Nanobody variants against ACP phosphodiesterase

The target is ACP phosphodiesterase from Actinomycetes, and the binder is a nanobody. Residues are numbered sequentially along each chain as shown.

Target sequence: MTYKVAYIIGSLSSTSVNRKLVGAMIADAPQDLEFVEANFSQFPLYSPDLEADYPQVATEFKTILEEADAVLIASPEYDRSIPGGLKNAIDWMGRPWGSNPIGGKPLYVVGASVGSVGAALGQAAVRQTLSFFNPLNMTQPEMFLQANADSFGEDGRFVDAGTQAFVKSAVEAFAEFIRRHA

Starting nanobody, the first parent sequence: QVQLQESGGGLVQAGGSLRLSCAASGRTFSIQVVGWFRQAPGKEREFVAAIILSIDFPYDADSVKGRFAISRDNAKNTVYLQMNSLKPEDTAVYYCAAQLGILSLSGGVDYDYWGQGTQVTVSS

Structure prediction before any mutation:
Amino acid sequence: MTYKVAYIIGSLSSTSVNRKLVGAMIADAPQDLEFVEANFSQFPLYSPDLEADYPQVATEFKTILEEADAVLIASPEYDRSIPGGLKNAIDWMGRPWGSNPIGGKPLYVVGASVGSVGAALGQAAVRQTLSFFNPLNMTQPEMFLQANADSFGEDGRFVDAGTQAFVKSAVEAFAEFIRRHA
Amino acid sequence: QVQLQESGGGLVQAGGSLRLSCAASGRTFSIQVVGWFRQAPGKEREFVAAIILSIDFPYDADSVKGRFAISRDNAKNTVYLQMNSLKPEDTAVYYCAAQLGILSLSGGVDYDYWGQGTQVTVSS
């Protein structure tokens, strides 16, 4: 049986360490997880005025989430909080009124940053924001990684075997969480 | 602003056991990883074991897997290295190190603070 995991990269940067983190997670993920990106890079800034001409990119994003069995979010920390682009995507996710593509689904929030606190406050803000949608949040293990471009090898895994072992153990825990609750 | 002090080293016969302790002082709440490294005379410092404190995740080098175990004592906020089935080639100065982030478990260059070391000598 295969479970679909929709993943969201909270950074739009072309050099995002959080995109690389998800790559490292996928590289050692259990074979019964299939990953698909829900991308928000083309979203307009949310306004109720735009709901009459609902953006197709927002519909596509929500469809990916609706069809997924679980959601993985890898978020940086901008200004000690949720990145603005990610928050905007969440604003669209909750509209029109009653929209909830993640309710009751397994959710895992992870993150990395160049700073030693590993985007912890950004991740906390993401979890707090998404609590409105009533997802099934996997709270452990926390993943507050410090990372930069040199942290990742050509195969997409962390160069440090210990860090990659932790990342592997975390995605295995998420797979078990999905199987128990899917 | 973190100080680390190792203890528990000494002389032991091959096949014996020792437990090393790492006591941290100063701004210890910021420590994310504690690692053990060792350096034998004429050799480069090598990784032995590390633990991610907040989630109690241990990781051991292949050379000591099955014989050494890193752990923490929740009551004493101290990290231990349990060394069993000691061999003469385990003879080294053992260093405790701390990392403020989770950047690399085994890469010594990524550790921010180091203890002064404790000698472990394993006689044949």
């Amino acid at each position: 049986m295969t479970y679909k995991v929709a993943y969201i990269i909270g950074s739009l940067s072309s050099t995002s360490v959080n995109r690389k983190l998800v790559g490292a997670m996928i590289a050692d993920a259990p074979q019964d997880l299939e990953f698909v990106e829900a991308n928000f890079s083309q979203f307009p800034l949310y306004s109720p005025d735009l709901e009459a001409d609902y953006p197709q990119v927002a519909t596509e994003f929500k469809t990916i989430l609706e069809e997924a069995d679980a959601v993985l979010i890898a978020s940086p920390e901008y200004d000690r909080s949720i990145p603005g682009g990610l928050k905007n995507a969440i604003d669209w996710m909750g509209r029109p009124w009653g929209s909830n593509p993640i309710g009751g689904k397994p959710l895992y929030v992870v993150g990395a940053s160049v700073g030693s606190v590993g985007a912890a406050l950004g991740q906390a803000a993401v979890r707090q924001t998404l609590s409105f949608f009533n997802p099934l949040n996997m709270t452990q293990p926390e993943m507050f990684l410090q990372a930069n471009a040199d942290s990742f090898g050509e195969d997409g895994r962390f160069v440090d075997a210990g860090t990659q072992a932790f990342v592997k153990s975390a995605v295995e825990a998420f797979a078990e969480f999905i199987r128990r609750h899917a | 602003q973190v100080q680390l002090q190792e203890s528990g080293g000494g002389l032991v016969q091959a096949g014996g056991s020792l437990r090393l302790s790492c006591a941290a002082s100063g701004r210890t709440f910021s420590i994310q990883v504690v690692g053990w490294f060792r350096q034998a005379p004429g050799k480069e410092r090598e990784f032995v074991a590390a633990i991610i404190l907040s989630i109690d995740f241990p990781y051991d080098a292949d050379s000591v897997k099955g014989r050494f175990a890193i752990s923490r004592d929740n009551a004493k906020n101290t990290v231990y290295l349990q060394m069993n089935s000691l061999k003469p080639e385990d003879t080294a100065v053992y260093y405790c190190a701390a990392q403020l982030g989770i950047l690399s478990l085994s890469g010594g260059v990524d550790y921010d603070y180091w203890g002064q070391g404790t000698q472990v000598t394993v006689s044949s």

Every structure here is modelled, and every verdict on binding is computed from such a model; nothing has been measured.

1. The variant is F29S + S106T + D110S. Phe29 in CDR1 and Asp110 in CDR3 have no steady contact with the target. Ser106, also in CDR3, hydrogen-bonds to the target's Asp160 through both its backbone and its side chain. Re: F29S + S106T + D110S on this binder, the prediction is tighter binding, and all three swaps are carried forward. Thr106 keeps both hydrogen bonds and adds packing against Asp160, while Ser29 and Ser110 still touch nothing steadily. The extra methyl group of threonine may help, but the three swaps share the credit.

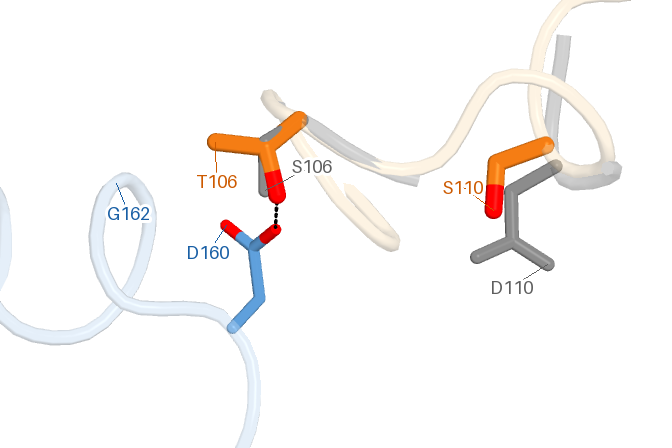
S106T and D110S near the target's Asp160 and Gly162, with old side chains in gray, new ones in orange and target residues in blue. Only one of the repeated predictions is pictured each time, with dashes for its possible hydrogen bonds; the description keeps to bonds found in a majority of the models.

2. The variant is G101S + S104A, both in CDR3. Gly101 only brushes the target's Ser116 and Gln146; Ser104 hydrogen-bonds to Asp160 and lies against it. Carrying G101S + S104A, the binder is probably weaker than the parent sequence, which stays as it was. Ser101 now sits firmly against Ser116 and Gln146 and hydrogen-bonds to Gln146, whereas Ala104 keeps its packing on Asp160 but not the hydrogen bond. That lost bond could be the cost, though this pair cannot show which swap is responsible.

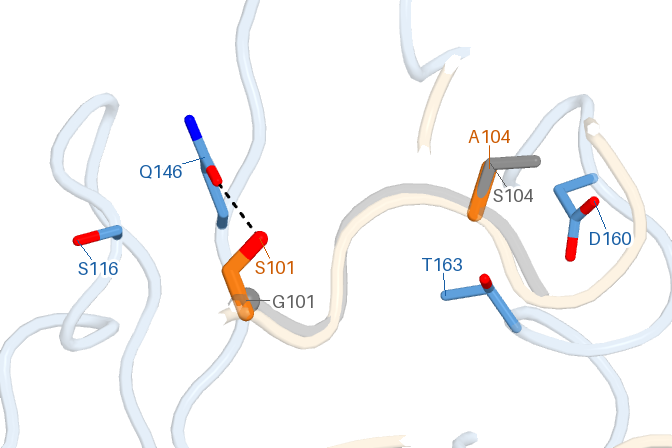
G101S and S104A, drawn with the target's Ser116, Gln146, Asp160 and Thr163.

3. The variant is I52T + F57M, both in CDR2. In the parent sequence, Ile52 rests on the target's Phe166, and Phe57 covers Ala165 and Phe166. The computed consequence of I52T + F57M for complex formation is a large loss, so neither swap is kept. The model no longer places either new side chain reliably, leaving no contacts to compare. One plausible reading is that the greasy patch around Phe166 misses the bulk of isoleucine, the aromatic ring of phenylalanine, or both.

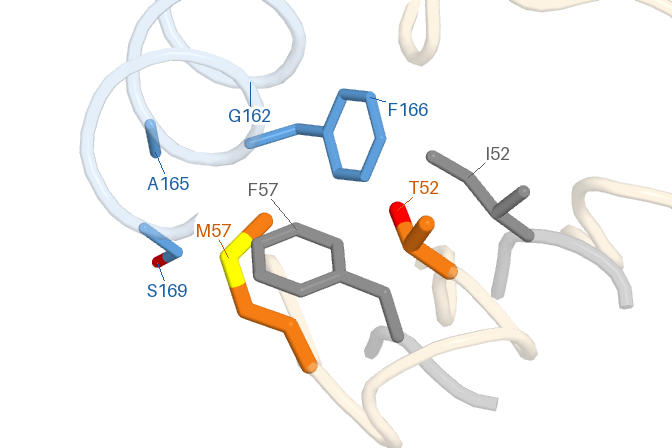
I52T and F57M, drawn with the target's Gly162, Ala165, Phe166 and Ser169.

4. The variant is I55S + L103T. Ile55 in CDR2 lies against the target's Pro141 and Phe166; Leu103 in CDR3 lies against Gln146. When I55S + L103T is applied, contact with the target is expected to strengthen, and both swaps join the parent sequence. Ser55 keeps Pro141 but gives up Phe166, Thr103 now hydrogen-bonds to Gln146, and the binder's Phe57 additionally reaches Ser169. A polar threonine probably suits the polar Gln146 better than leucine does, but the gain belongs to the pair.

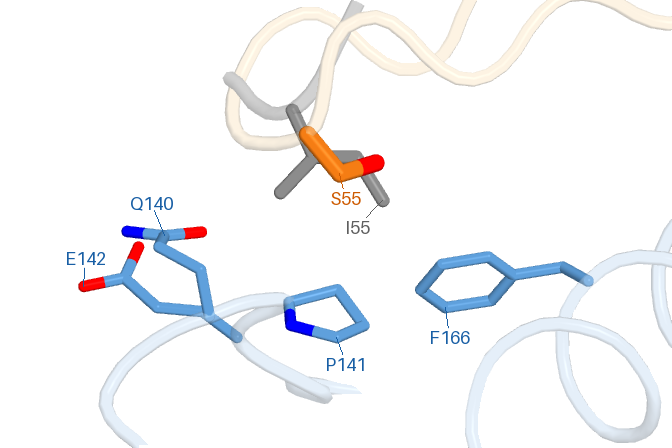
I55S, drawn with the target's Gln140, Pro141, Glu142 and Phe166.

5. The variant is G101S alone, now in the updated parent sequence. Gly101, in CDR3, makes only light contact with the target's Ser116 and Gln146. Re: G101S on this binder, the prediction is looser binding, and glycine stays. Ser101 nevertheless gains packing on both target residues and a hydrogen bond to Gln146. The contacts do not explain the loss; perhaps even a small side chain is a strain where glycine fits closely.

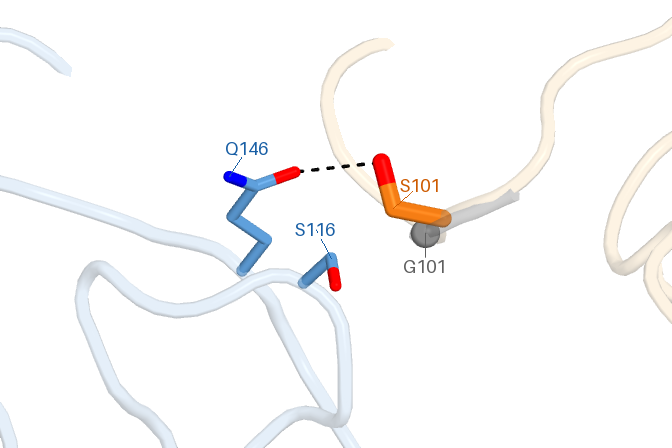
G101S, drawn with the target's Ser116 and Gln146.

6. The variant is Q32A + Y59K + T103V. Gln32 in CDR1 hydrogen-bonds through its side chain to the backbone of the target's Ser116. Tyr59 in CDR2 spreads over Ala161, Gly162 and Ala165, and Thr103 in CDR3 hydrogen-bonds to Gln146. Carrying Q32A + Y59K + T103V, the binder is probably much weaker than the parent sequence, which is retained. None of the three new residues settles into a dependable modelled position. The variant removes two polar side chains and an aromatic ring at once, so any of these losses could contribute.

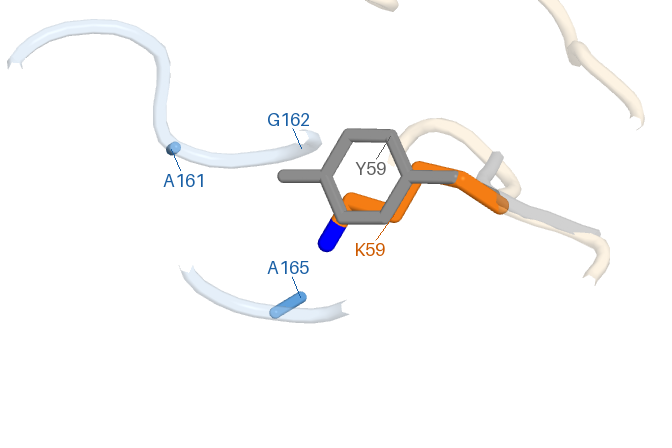
Y59K, drawn with the target's Ala161, Gly162 and Ala165.

7. The variant is S104A alone. Ser104, in CDR3, hydrogen-bonds to the target's Asp160 and also lies against it. The computed consequence of S104A for complex formation is a gain, and alanine is carried forward. Ala104 retains the packing on Asp160 and loses the hydrogen bond, so the contact list alone does not explain the improvement. Possibly the bond is dispensable because Leu105 and Thr106 already hold Asp160.

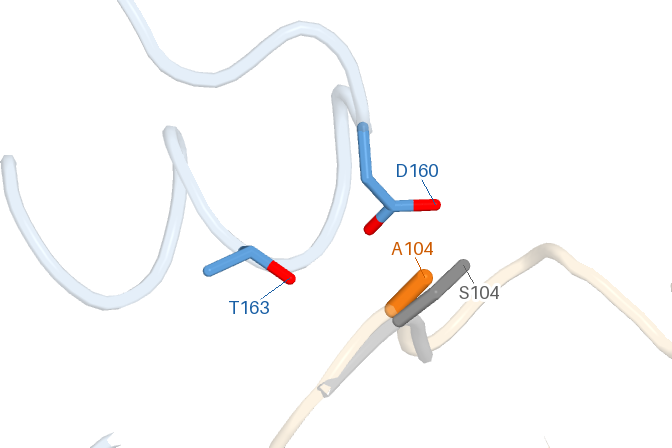
S104A, drawn with the target's Asp160 and Thr163.

8. The variant is I102F. Ile102, in CDR3, packs against the target's Leu145 and shares a backbone-to-backbone hydrogen bond with Gln146. When I102F is applied, contact with the target is predicted to weaken, and isoleucine stays. Phe102 keeps both of those contacts and reaches Thr163 and Phe166 as well, but the neighboring Thr103 loses its backbone hydrogen bond to Thr163. The larger ring may gain surface at the expense of the loop's fit.

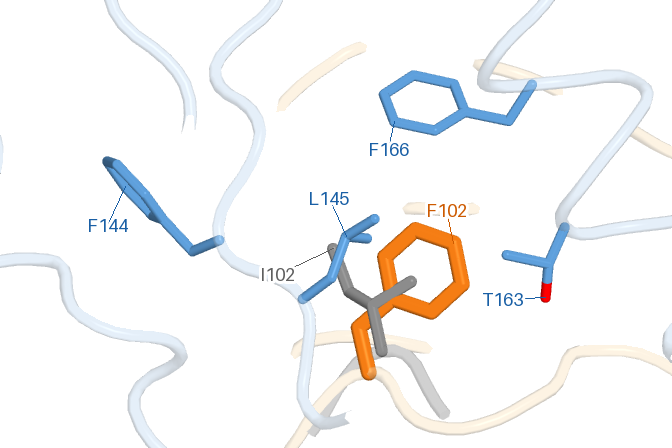
I102F, drawn with the target's Phe144, Leu145, Thr163 and Phe166.

9. The variant is T106S. Thr106, in CDR3, holds the target's Asp160 with a backbone hydrogen bond, a side-chain hydrogen bond and packing. Re: T106S on this binder, the prediction is looser binding, and threonine remains. Ser106 keeps both hydrogen bonds but not the packing. Since serine differs from threonine only by lacking a methyl group, that small piece of surface is the likely loss.

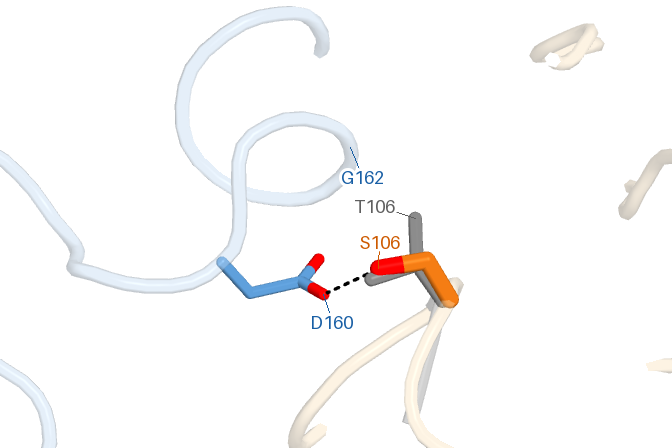
T106S, drawn with the target's Asp160 and Gly162.

10. The variant is A104H. Ala104, in CDR3, makes a small packing contact with the target's Asp160. Carrying A104H, the binder is probably weaker than the parent sequence, which is unchanged. His104 still packs against Asp160, without a hydrogen bond to it. Next door, Thr103 exchanges its earlier hydrogen bond to Gln146 for one to that residue's backbone, and packs there too. The bulkier histidine may disturb its neighbor without earning anything new itself.

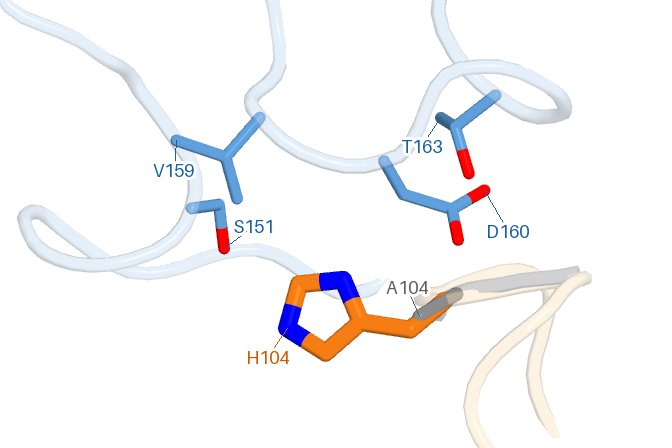
A104H, drawn with the target's Ser151, Val159, Asp160 and Thr163.

11. The variant is I102W + T106N, both in CDR3. Ile102 packs on the target's Leu145 and pairs backbone to backbone with Gln146; Thr106 grips Asp160 by backbone, side chain and packing. The computed consequence of I102W + T106N for complex formation is a large loss, and neither swap is kept. Trp102 holds its old contacts and adds Phe166 and a hydrogen bond to Thr163. However, Asn106 loses the side-chain hydrogen bond to Asp160, and Thr103 loses its backbone bond to Thr163. Those lost bonds plausibly outweigh the added surface, with the blame undivided.

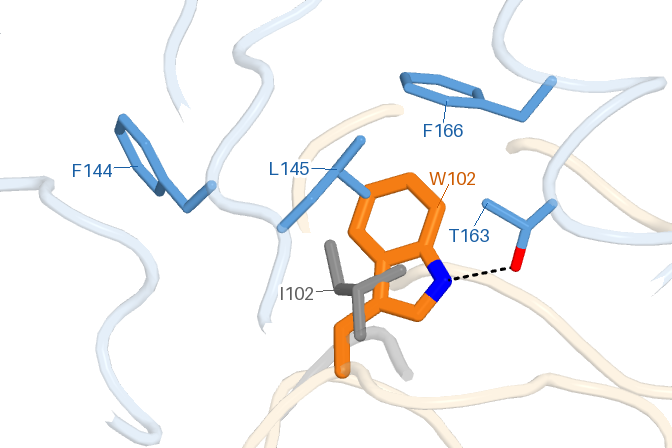
I102W, drawn with the target's Phe144, Leu145, Thr163 and Phe166.

12. The variant is Q32N + G101A + A104F. Gln32 in CDR1 now only skims the target's Ser116, Gly101 in CDR3 lightly meets Ser116 and Gln146, and Ala104 in CDR3 packs on Asp160. When Q32N + G101A + A104F is applied, contact with the target is expected to weaken greatly, so the parent sequence stands. Asn32 has no steady contact, Ala101 packs on Ser116 and Gln146, and Phe104 spreads over Ser151, Val159 and Asp160. More contact again comes with a worse prediction; added bulk in CDR3 may be poorly accommodated, though the swaps are not separated.

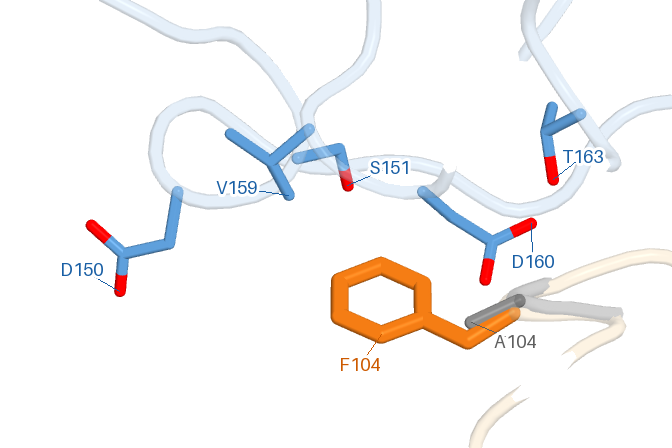
A104F, drawn with the target's Asp150, Ser151, Val159, Asp160 and Thr163.

13. The variant is Q32K + P58T + G108A. Gln32 in CDR1 touches the target's Ser116 only lightly; Pro58 in CDR2 and Gly108 in CDR3 have no steady contact. Re: Q32K + P58T + G108A on this binder, the prediction is tighter binding, and all three swaps are carried forward. None of the new residues makes a lasting contact, but Leu105 gains a backbone hydrogen bond to Thr163. Any benefit is therefore probably indirect, and the contacts do not reveal which swap supplies it.

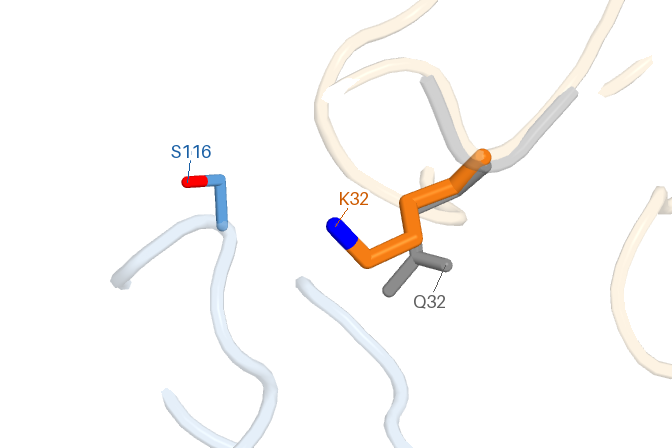
Q32K, drawn with the target's Ser116.

14. The variant is S55L + T58P + T106S. Ser55 in CDR2 lightly touches the target's Pro141 and Phe166, Thr58 in CDR2 touches nothing steadily, and Thr106 in CDR3 holds Asp160 by two hydrogen bonds and packing. Carrying S55L + T58P + T106S, the binder is probably much weaker than the parent sequence, which is kept. Leu55 packs more fully on Pro141 and Phe166, but Ser106 loses its packing, Phe57 loses Ser169, and Leu105 loses its backbone bond to Thr163. The missing threonine methyl is a likely part of the cost, given T106S alone, but not necessarily all of it.

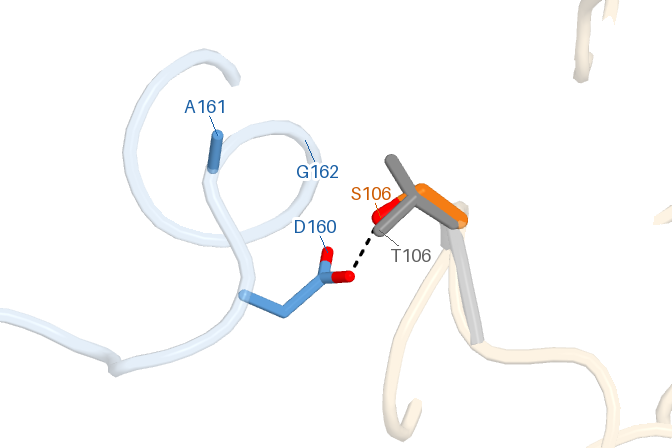
T106S, drawn with the target's Asp160, Ala161 and Gly162.

15. The variant is I52D. Ile52, in CDR2, rests its greasy side chain on the target's Phe166. The computed consequence of I52D for complex formation is a large loss, and isoleucine stays. Asp52 still lies against Phe166, and there are even gains nearby: Lys32 hydrogen-bonds to the backbone of Glu142, Ser54 to Gln140, and Ser55 packs on Pro141. Thr103 loses its backbone bond to Thr163. A negative charge against an aromatic ring is a poor match, which probably outweighs the new contacts.

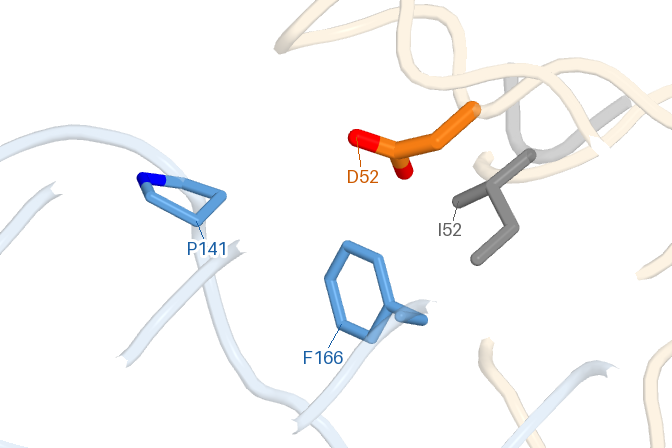
I52D, drawn with the target's Pro141 and Phe166.

16. The variant is I52L + T103Q + T106Y. Ile52 in CDR2 packs on the target's Phe166. In CDR3, Thr103 hydrogen-bonds to Gln146 and, by its backbone, to Thr163, while Thr106 holds Asp160 by backbone, side chain and packing. When I52L + T103Q + T106Y is applied, contact with the target is predicted to weaken greatly, and no swap is kept. Leu52 and Gln103 preserve the old contacts, with Gln103 adding packing on Gln146. Tyr106 keeps only its backbone bond, although Gly107 gains one to Asp160. Losing threonine's compact grip on Asp160 is the clearest visible cost, but not an isolated one.

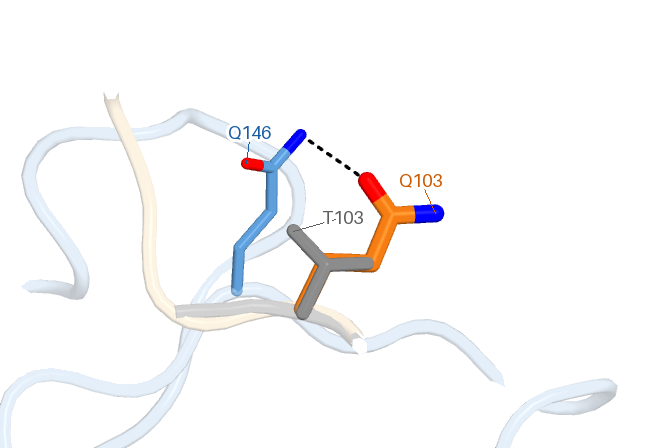
T103Q, drawn with the target's Gln146.

17. The variant is I52R. Ile52, in CDR2, sits against the target's Phe166. Re: I52R on this binder, the prediction is much looser binding, and isoleucine remains. Arg52 still packs on Phe166 and its side chain hydrogen-bonds to the backbone of Glu142. Meanwhile Ile102 loses Leu145, Thr103 trades its hydrogen bond to Gln146 for packing, and Leu105 loses its backbone bond to Thr163. A long, charged side chain is probably a poor substitute for isoleucine on this greasy surface.

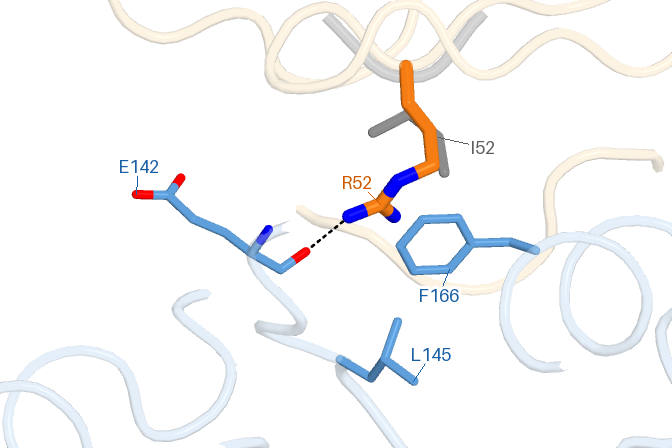
I52R, drawn with the target's Glu142, Leu145 and Phe166.

18. The variant is L100M + I102P + T103L, all in CDR3. Leu100 lightly touches the target's Ser116, Ile102 packs on Leu145 and pairs by backbone with Gln146, and Thr103 hydrogen-bonds to Gln146 and, by backbone, to Thr163. Carrying L100M + I102P + T103L, the binder is probably much weaker than the parent sequence, which stays unchanged. Met100 has no steady contact, Pro102 keeps Leu145 but loses the backbone pairing, and Leu103 packs on Gln146 without the side-chain bond. Leu105 also loses its bond to Thr163. The lost hydrogen bonding fits the result, though the swaps cannot be ranked.

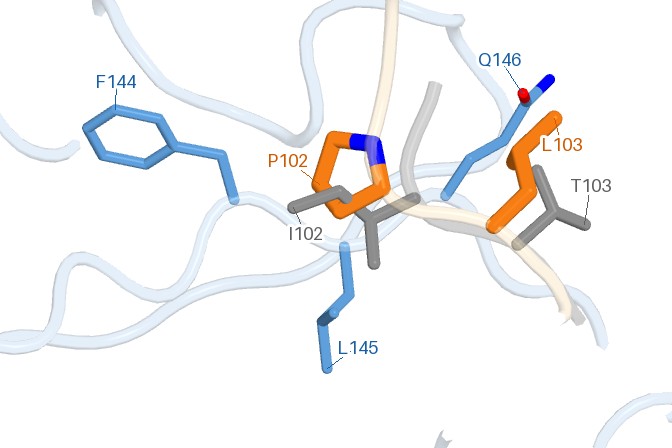
I102P and T103L, drawn with the target's Phe144, Leu145 and Gln146.

The best design overall is the parent sequence left by Q32K + P58T + G108A, predicted to bind far better than the starting nanobody: QVQLQESGGGLVQAGGSLRLSCAASGRTSSIKVVGWFRQAPGKEREFVAAIILSSDFTYDADSVKGRFAISRDNAKNTVYLQMNSLKPEDTAVYYCAAQLGITALTGAVSYDYWGQGTQVTVSS

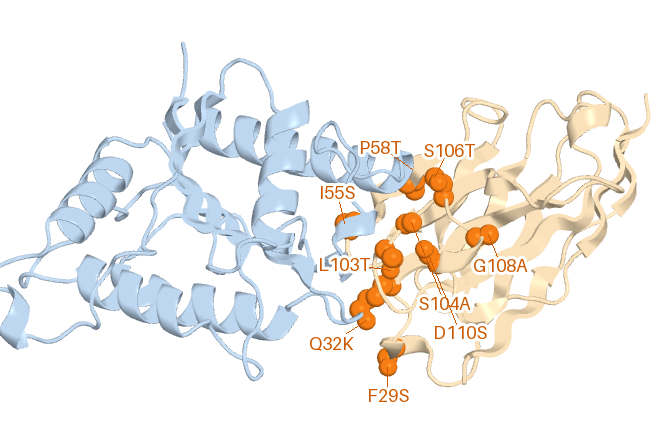
The whole complex, with the target in pale blue, the binder in pale orange and the side chains that differ from the start shown as orange spheres.

What this target wants from a binder, as far as the predictions go, is a greasy CDR2 and a compact, well-bonded CDR3. At position 52 they favor isoleucine against the target's Phe166: aspartate and arginine each fail alone, and threonine and leucine fail in company. Aromatic residues at 57 and 59 cover the surface from Ala161 to Ser169, and replacing them accompanies large losses, though never in isolation. Serine at 55 appears acceptable, but was tested only alongside other swaps.

In CDR3, glycine is favored at 101, where serine alone is worse despite added contacts. Isoleucine is favored at 102, where phenylalanine alone is worse. Threonine at 103 offers a hydrogen bond to Gln146, though its value is never isolated. Alanine is favored at 104 over both serine and histidine, and threonine at 106 over serine, since it joins two hydrogen bonds to Asp160 with a little packing. Leu105 contributes through its backbone, so the loop's shape matters too.

The predictions advise against charge at 52, any side chain at 101, and extra bulk at 102 or 104. The swaps at 29, 32, 58, 108 and 110 came in groups without steady contacts, so their separate worth remains open. A longer contact list is not by itself a sign of a better binder here.